# Binding a charged and hydrophobic surface on a zinc ribbon protein

Lysine and arginine pose a mixed chemical problem: their tips are positively charged, but their stems are hydrocarbon. The site studied here, on a zinc ribbon domain-containing protein from Bacteroidota, set several of them among hydroxyl groups, aliphatic side chains and a tryptophan. A binder had to cover this largely helical surface while compensating for any polar groups it took out of water.

Target sequence: MDQETAHYIMRYFSSFMTDKESKAWKHWSTSFKMGENPKPVRIKLSLERGWLTEDPEILSLLKDGYDQFELNTAKRILDENGDSVFLNSCPNCGRLTRTPIAKQCRHCGNDWH

Starting minibinder, 63 residues: MKELARKVAKYAKQYAIKNGEEREFIAMFGGSGFLPDDVKKEFDSLSDDEKEEVQLMAVKILQ

This is the structural model for those sequences.
Amino acid sequence: MDQETAHYIMRYFSSFMTDKESKAWKHWSTSFKMGENPKPVRIKLSLERGWLTEDPEILSLLKDGYDQFELNTAKRILDENGDSVFLNSCPNCGRLTRTPIAKQCRHCGNDWH
Amino acid sequence: MKELARKVAKYAKQYAIKNGEEREFIAMFGGSGFLPDDVKKEFDSLSDDEKEEVQLMAVKILQ
Repeated sequence: MDQETAHYIMRYFSSFMTDKESKAWKHWSTSFKMGENPKPVRIKLSLERGWLTEDPEILSLLKDGYDQFELNTAKRILDENGDSVFLNSCPNCGRLTRTPIAKQCRHCGNDWH
Repeated sequence: MKELARKVAKYAKQYAIKNGEEREFIAMFGGSGFLPDDVKKEFDSLSDDEKEEVQLMAVKILQ
């Protein structure tokens, strides 16, 4: 599975994430928004609200970085929910469209309304 | 700065309701994109420390 397909699945089929996957994603997203050297009050608040986690099982999902986490999660979603996951590919060029409901390819301009 | 925090809380709440998001998260981490232009300009003029102080006050207002 390529990273573009994983991004698409995570964006449009994120409802299929497990609780632990959702928490790992929130932890990474919160950490990214904090940037480097966050003040202790931001960290404390985020832990209290569940935006960050200290659970080593959840953190292990991120051990190989976000891109690998995204690939692993998207592959699991597709493998377990393939009937419910629609990969909307252009019939002319084969590239993944921007959204599951797109009827025009942003890459080659093909239109299949 | 307290007045600005009230505005940030107001617009974070409105944005969160419209988009199905958590309002405290939007207030703390949503940046300034959810703010109307006049409020956004005022917020963006602040130092990083001042922005954080406004955001923390907005979170407390929303609690």

All structures and changes in binding described here came from computer predictions, and none was measured experimentally.

The binder met the target through Glu22 in a loop, Glu24, Phe25, Met28 and Phe29 in its second helix, and Asp49, Glu52, Gln55, Leu56 and Val59 in its fourth. Each variant was made from the best design so far and compared with it.

## 1. Glu24Trp

Glu24Trp was predicted to bind far worse than the starting design. In the second helix, the glutamate had formed a salt bridge with the target's Arg49 and rested against its Trp51. The variant had no reliable binding pose, so the cause could only be inferred: a bulky indole may have fitted poorly where a polar group had met the arginine.

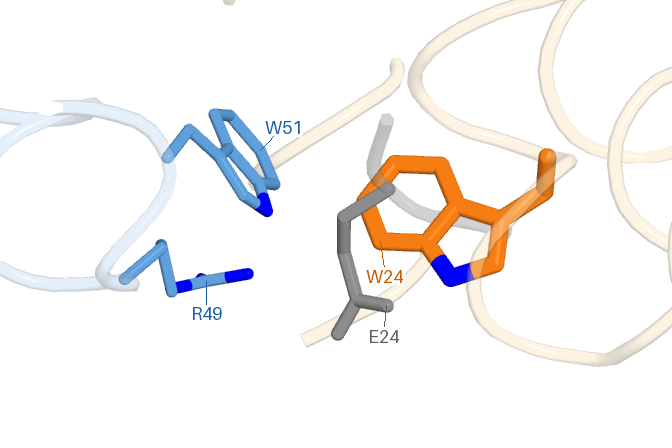
Glu24Trp laid onto the earlier design's pose, with the old side chain gray, the new one orange, and target Arg49 and Trp51 blue. In every panel, a dashed line is a polar contact in that particular model; the text follows the consensus of the predictions, so the two can differ.

## 2. Met28Asp

Met28Asp, a turn further along that helix, gave a far poorer predicted binder. Methionine had lain against the target's Arg42, and with aspartate the binder could not be placed confidently. Although a carboxylate can pair with arginine, this short one probably could not replace a long, nonpolar contact.

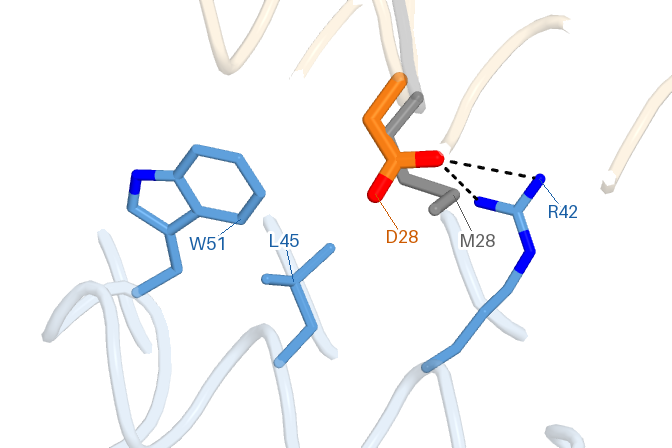
Met28Asp beside the target's Arg42, Leu45 and Trp51.

## 3. Met28Phe and Gln55Leu

Together, Met28Phe and Gln55Leu were predicted to bind much worse. Both original residues had engaged the target's Arg42, methionine by packing and glutamine by a hydrogen bond from the fourth helix. No trustworthy complex emerged. The rigid ring may have crowded the site, or the lost amide may have mattered, but the pair did not separate these possibilities.

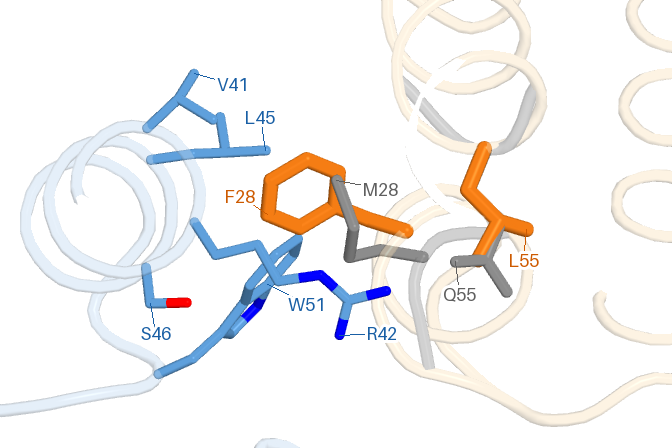
Met28Phe and Gln55Leu superimposed on the earlier pose, with target Val41, Arg42, Leu45, Ser46 and Trp51.

## 4. Phe25Thr and Glu52Ala

The variant carrying Phe25Thr and Glu52Ala was a far poorer predicted binder. The phenyl ring had nestled against the target's Lys26, Lys33 and Trp51, while the glutamate had formed salt bridges with target Lys39 and Arg42. Shortening both left the pose uncertain, plausibly through lost contact area, though neither substitution could be blamed alone.

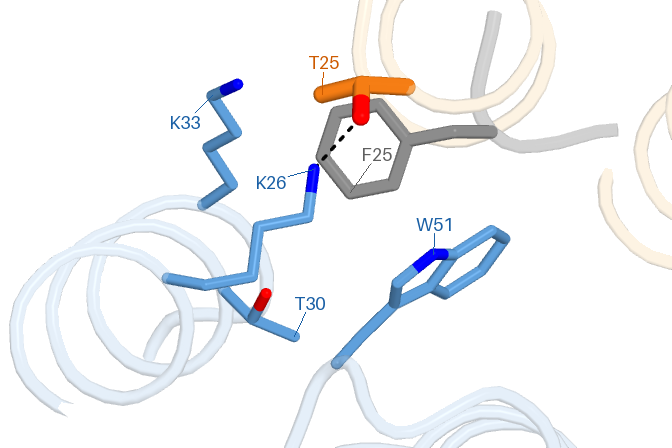
Phe25Thr among the target's Lys26, Thr30, Lys33 and Trp51.

## 5. Glu22Phe

With Glu22Phe, the design was predicted to bind far worse. This loop glutamate had both touched the target's Trp51 and hydrogen-bonded to it. The new contacts could not be assigned, but phenylalanine has no side-chain oxygen to accept that bond, which suggested a need for a polar partner here.

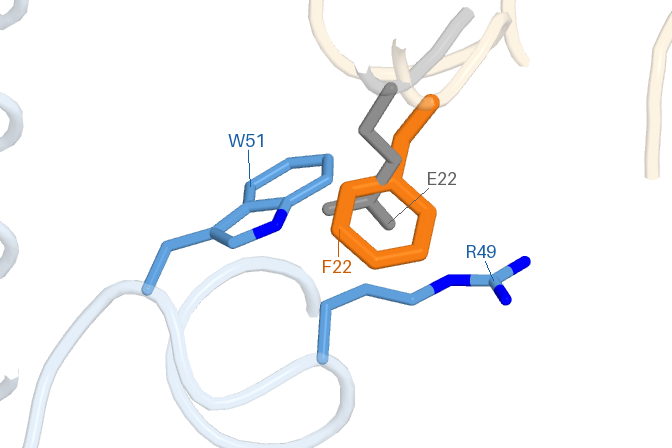
Glu22Phe near the target's Arg49 and Trp51.

## 6. Gln63Tyr

Gln63Tyr made a poorer predicted binder, leaving the starting design still the best so far. At the binder's C terminus, glutamine had only grazed the target's Leu45 and Arg49, and the tyrosine variant lacked a dependable pose. Such faint contacts did not explain the loss.

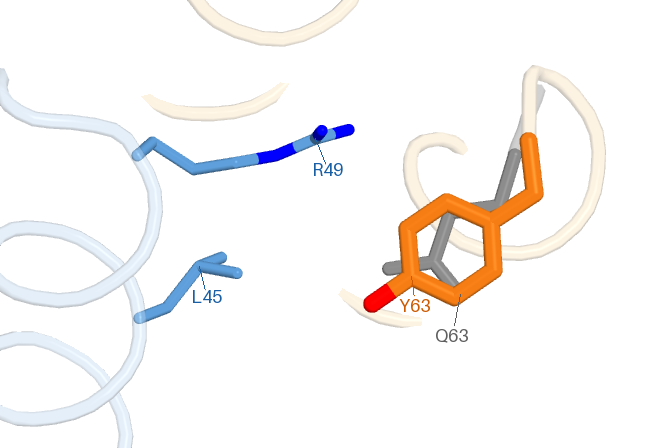
Gln63Tyr with the target's Leu45 and Arg49.

## 7. Phe25Tyr

Phe25Tyr was predicted to bind better and was carried forward. The ring kept its place against the target's Lys26, Lys33 and Trp51, and the residue gained a hydrogen bond to target Thr30. Tyrosine apparently suited this spot because it preserved a flat face for the lysine stems and the indole while bringing a hydroxyl to a polar neighbour.

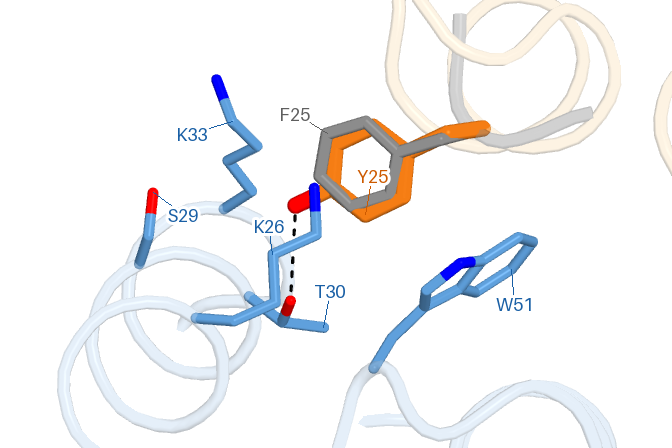
Phe25Tyr amid the target's Lys26, Ser29, Thr30, Lys33 and Trp51.

## 8. Phe29Ala

Adding Phe29Ala produced a much poorer predicted binder. From the second helix, phenylalanine had contacted the target's Thr30, Lys33, Met34 and Trp51. With alanine there was no convincing docked arrangement, probably because a methyl group could cover little of that broad patch.

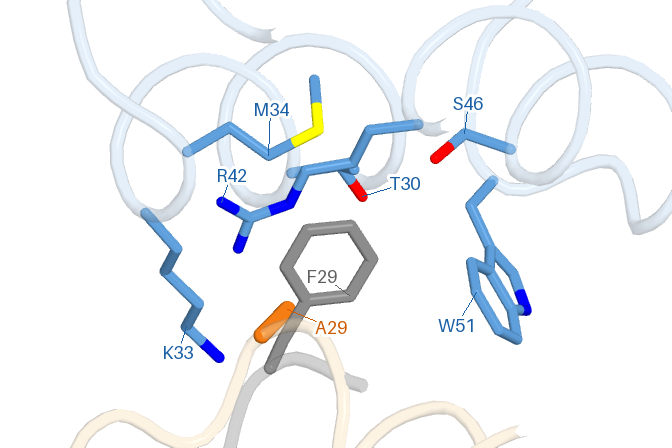
Phe29Ala facing the target's Thr30, Lys33, Met34, Arg42, Ser46 and Trp51.

## 9. Glu22Tyr and Glu52Lys

Glu22Tyr combined with Glu52Lys was predicted to bind far worse. In the best design so far, binder Glu22 paired with target Arg49 and hydrogen-bonded to target Trp51, while binder Glu52 paired with target Lys39 and Arg42. The variant's position on the target was unresolved. Loss of the loop carboxylate, repulsion of the new lysine, or both could have been responsible.

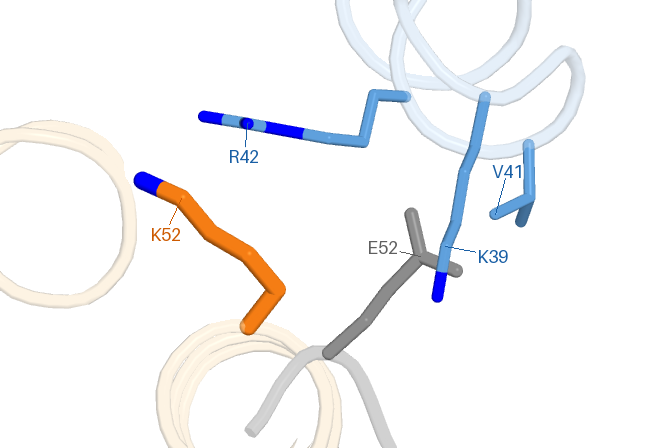
Glu52Lys beside the target's Lys39, Val41 and Arg42.

## 10. Glu24Ser

Glu24Ser was predicted to bind about as well as the best design so far, and it was not kept. Serine replaced the salt bridge to the target's Arg49 with a hydrogen bond and still touched target Trp51. A negative charge thus seemed dispensable here, so the earlier tryptophan had more likely suffered from its bulk or from losing the polar link altogether.

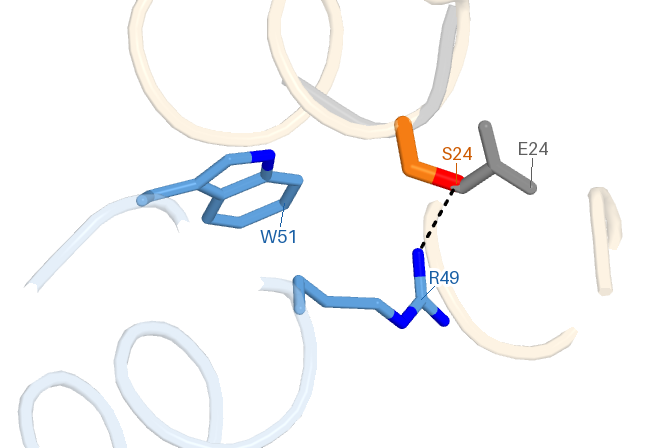
Glu24Ser next to the target's Arg49 and Trp51.

## 11. Glu52Leu

Glu52Leu yielded a far better predicted binder, which became the best design so far. This fourth-helix position gave up its salt bridges to the target's Lys39 and Arg42, and leucine instead packed against both residues and target Val41. Elsewhere, binder Tyr25 gained packing against target Thr30, as did binder Met28 against target Trp51.

Exposed salt bridges often contribute little, because water already solvates the separate charges well. The valine and the neighbouring hydrocarbon stems apparently offered a nonpolar patch that was worth more.

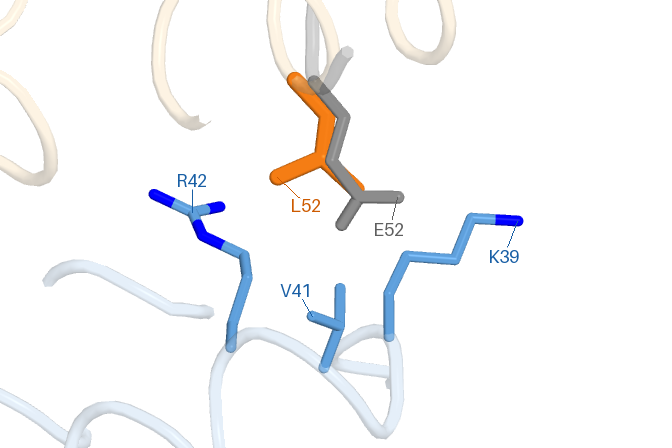
Glu52Leu against the target's Lys39, Val41 and Arg42.

## 12. Phe29Val

The Phe29Val variant was predicted to bind far worse. By now the ring reached the target's Arg42 as well as its Thr30, Lys33, Met34 and Trp51, whereas valine gave no credible pose. Taken with the alanine result, this suggested that the position needed the size and shape of a ring as well as hydrophobicity.

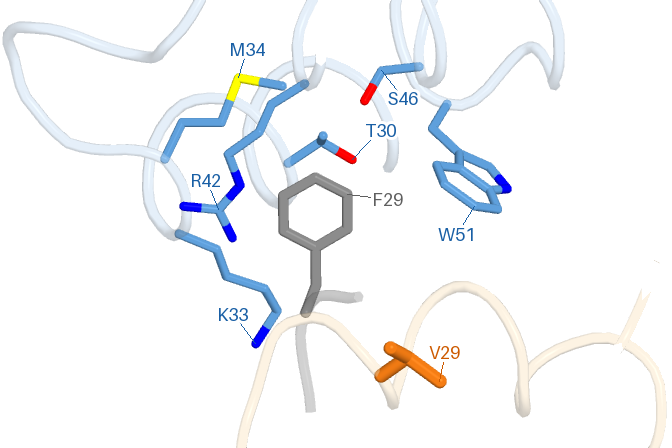
Phe29Val overlaid on the earlier pose, with target Thr30, Lys33, Met34, Arg42, Ser46 and Trp51.

## 13. Phe29Tyr and Val59Gln

Phe29Tyr and Val59Gln together made a better predicted binder, and both were retained. Tyrosine preserved the ring's contacts and added a hydrogen bond to the target's Ser46. In the fourth helix, glutamine settled against target Leu45, which valine had only brushed.

Binder Met28 also shifted its packing from target Arg42 to Leu45, and binder Gln55 regained a hydrogen bond to that arginine. Either the added hydroxyl or glutamine's longer reach could have helped, but neither was tested alone.

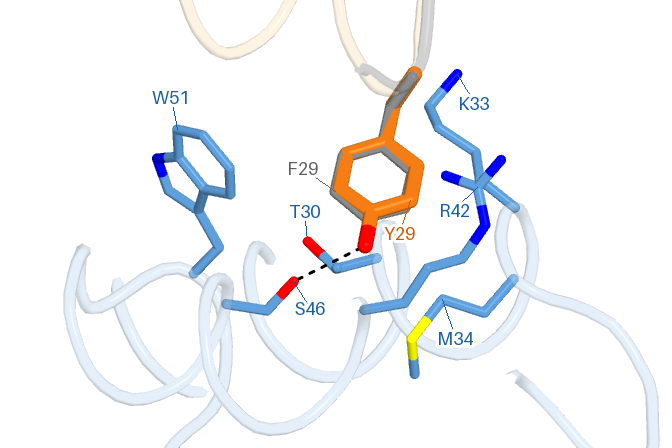
Phe29Tyr among the target's Thr30, Lys33, Met34, Arg42, Ser46 and Trp51.

## 14. Glu22Asp

Glu22Asp left predicted binding essentially unchanged, so glutamate stayed. Aspartate maintained the salt bridge to the target's Arg49 and the hydrogen bond to its Trp51. Packing between this position and the tryptophan disappeared, as did that between binder Glu24 and the arginine. The carboxylate therefore seemed more important than the length of the chain carrying it.

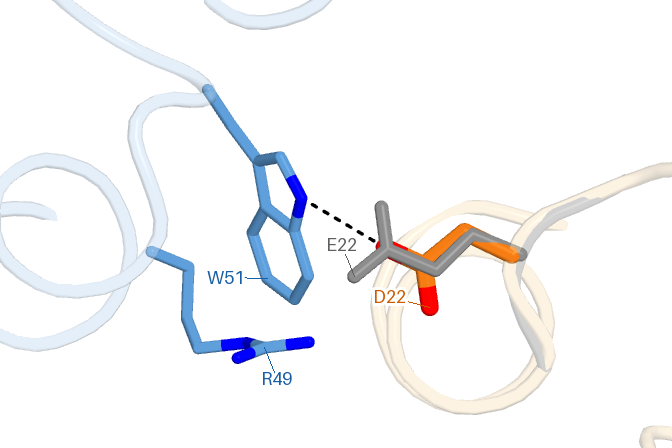
Glu22Asp alongside the target's Arg49 and Trp51.

## 15. Glu22Ala and Tyr25Ser

With Glu22Ala and Tyr25Ser, the design was a far poorer predicted binder. Both original residues had leaned on the target's Trp51. The glutamate had also paired with target Arg49, and the tyrosine had engaged target Lys26, Thr30 and Lys33. The complex could no longer be modelled with confidence, perhaps because too much was stripped from around the tryptophan, though each substitution's share was unknown.

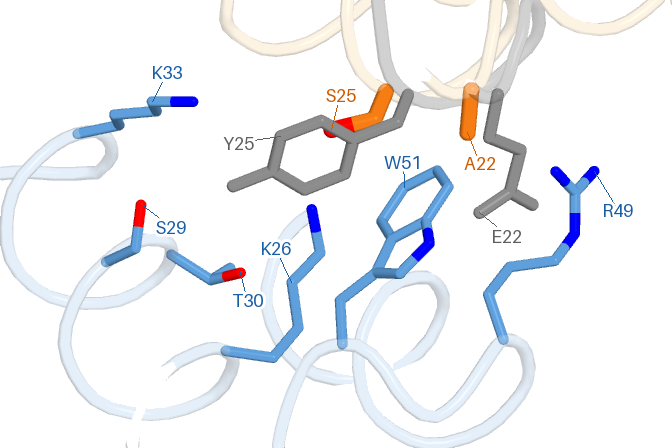
Tyr25Ser and Glu22Ala with the target's Lys26, Ser29, Thr30, Lys33, Arg49 and Trp51.

## 16. Tyr25Leu and Leu56Val

The pair Tyr25Leu and Leu56Val was predicted to bind worse and was set aside. Binder Leu25 still touched the target's Trp51 but lost target Lys26, Thr30 and Lys33. Position 56 switched from target Val41 to Leu45, which binder Gln59 no longer contacted. A new hydrogen bond from binder Tyr29 to the backbone of target Arg42 evidently did not compensate. Losing the ring was a plausible cause, but the valine may also have contributed.

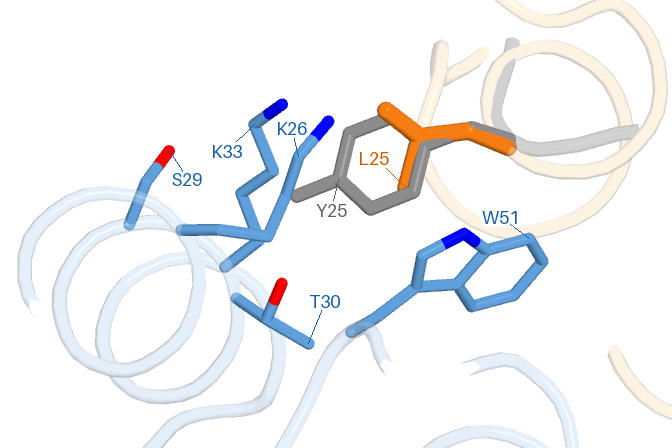
Tyr25Leu near the target's Lys26, Ser29, Thr30, Lys33 and Trp51.

## What the target wants from a binder

The best design overall carried Phe25Tyr, Phe29Tyr, Glu52Leu and Val59Gln. It was predicted to bind far better than the start, with a confidently modelled interface.

Final sequence: MKELARKVAKYAKQYAIKNGEEREYIAMYGGSGFLPDDVKKEFDSLSDDEKLEVQLMAQKILQ

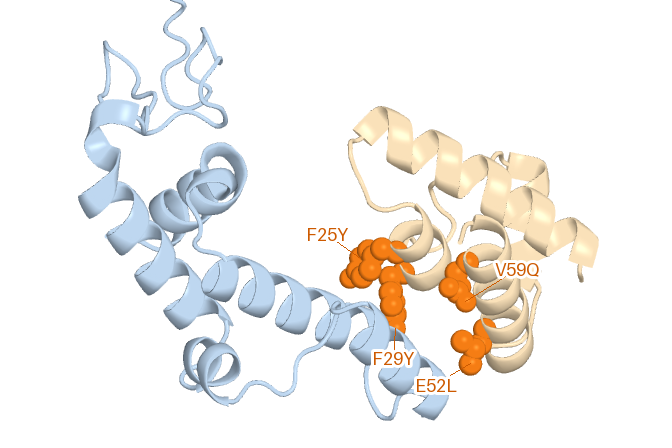
The whole final complex, with the target pale blue, the binder pale orange, and side chains that differ from the start as orange spheres.

The predictions favored aromatic rings at binder positions 25 and 29, against the target's Lys33 and Trp51. Tyrosines there also reached target Thr30 and Ser46, although only the benefit at 25 was isolated. At binder position 52, they strongly favored leucine over glutamate, despite the positive charges nearby.

Around this core, they favored a carboxylate of either length at binder position 22 and a polar partner for target Arg49, glutamate or serine, at 24. Flexible methionine remained the preferred residue at 28. Binder Asp49, Gln55, Leu56 and Gln59 completed the interface against target Lys39, Arg42, Val41 and Leu45 respectively, but their individual contributions were untested.

The predictions argued against shrinking either central ring, placing aspartate at binder position 28, or introducing aromatic side chains at 22, 24 or 63. Overall, they favored a binder that covered the target's tryptophan and hydrocarbon stems while supplying hydrogen-bond partners for the polar groups around them.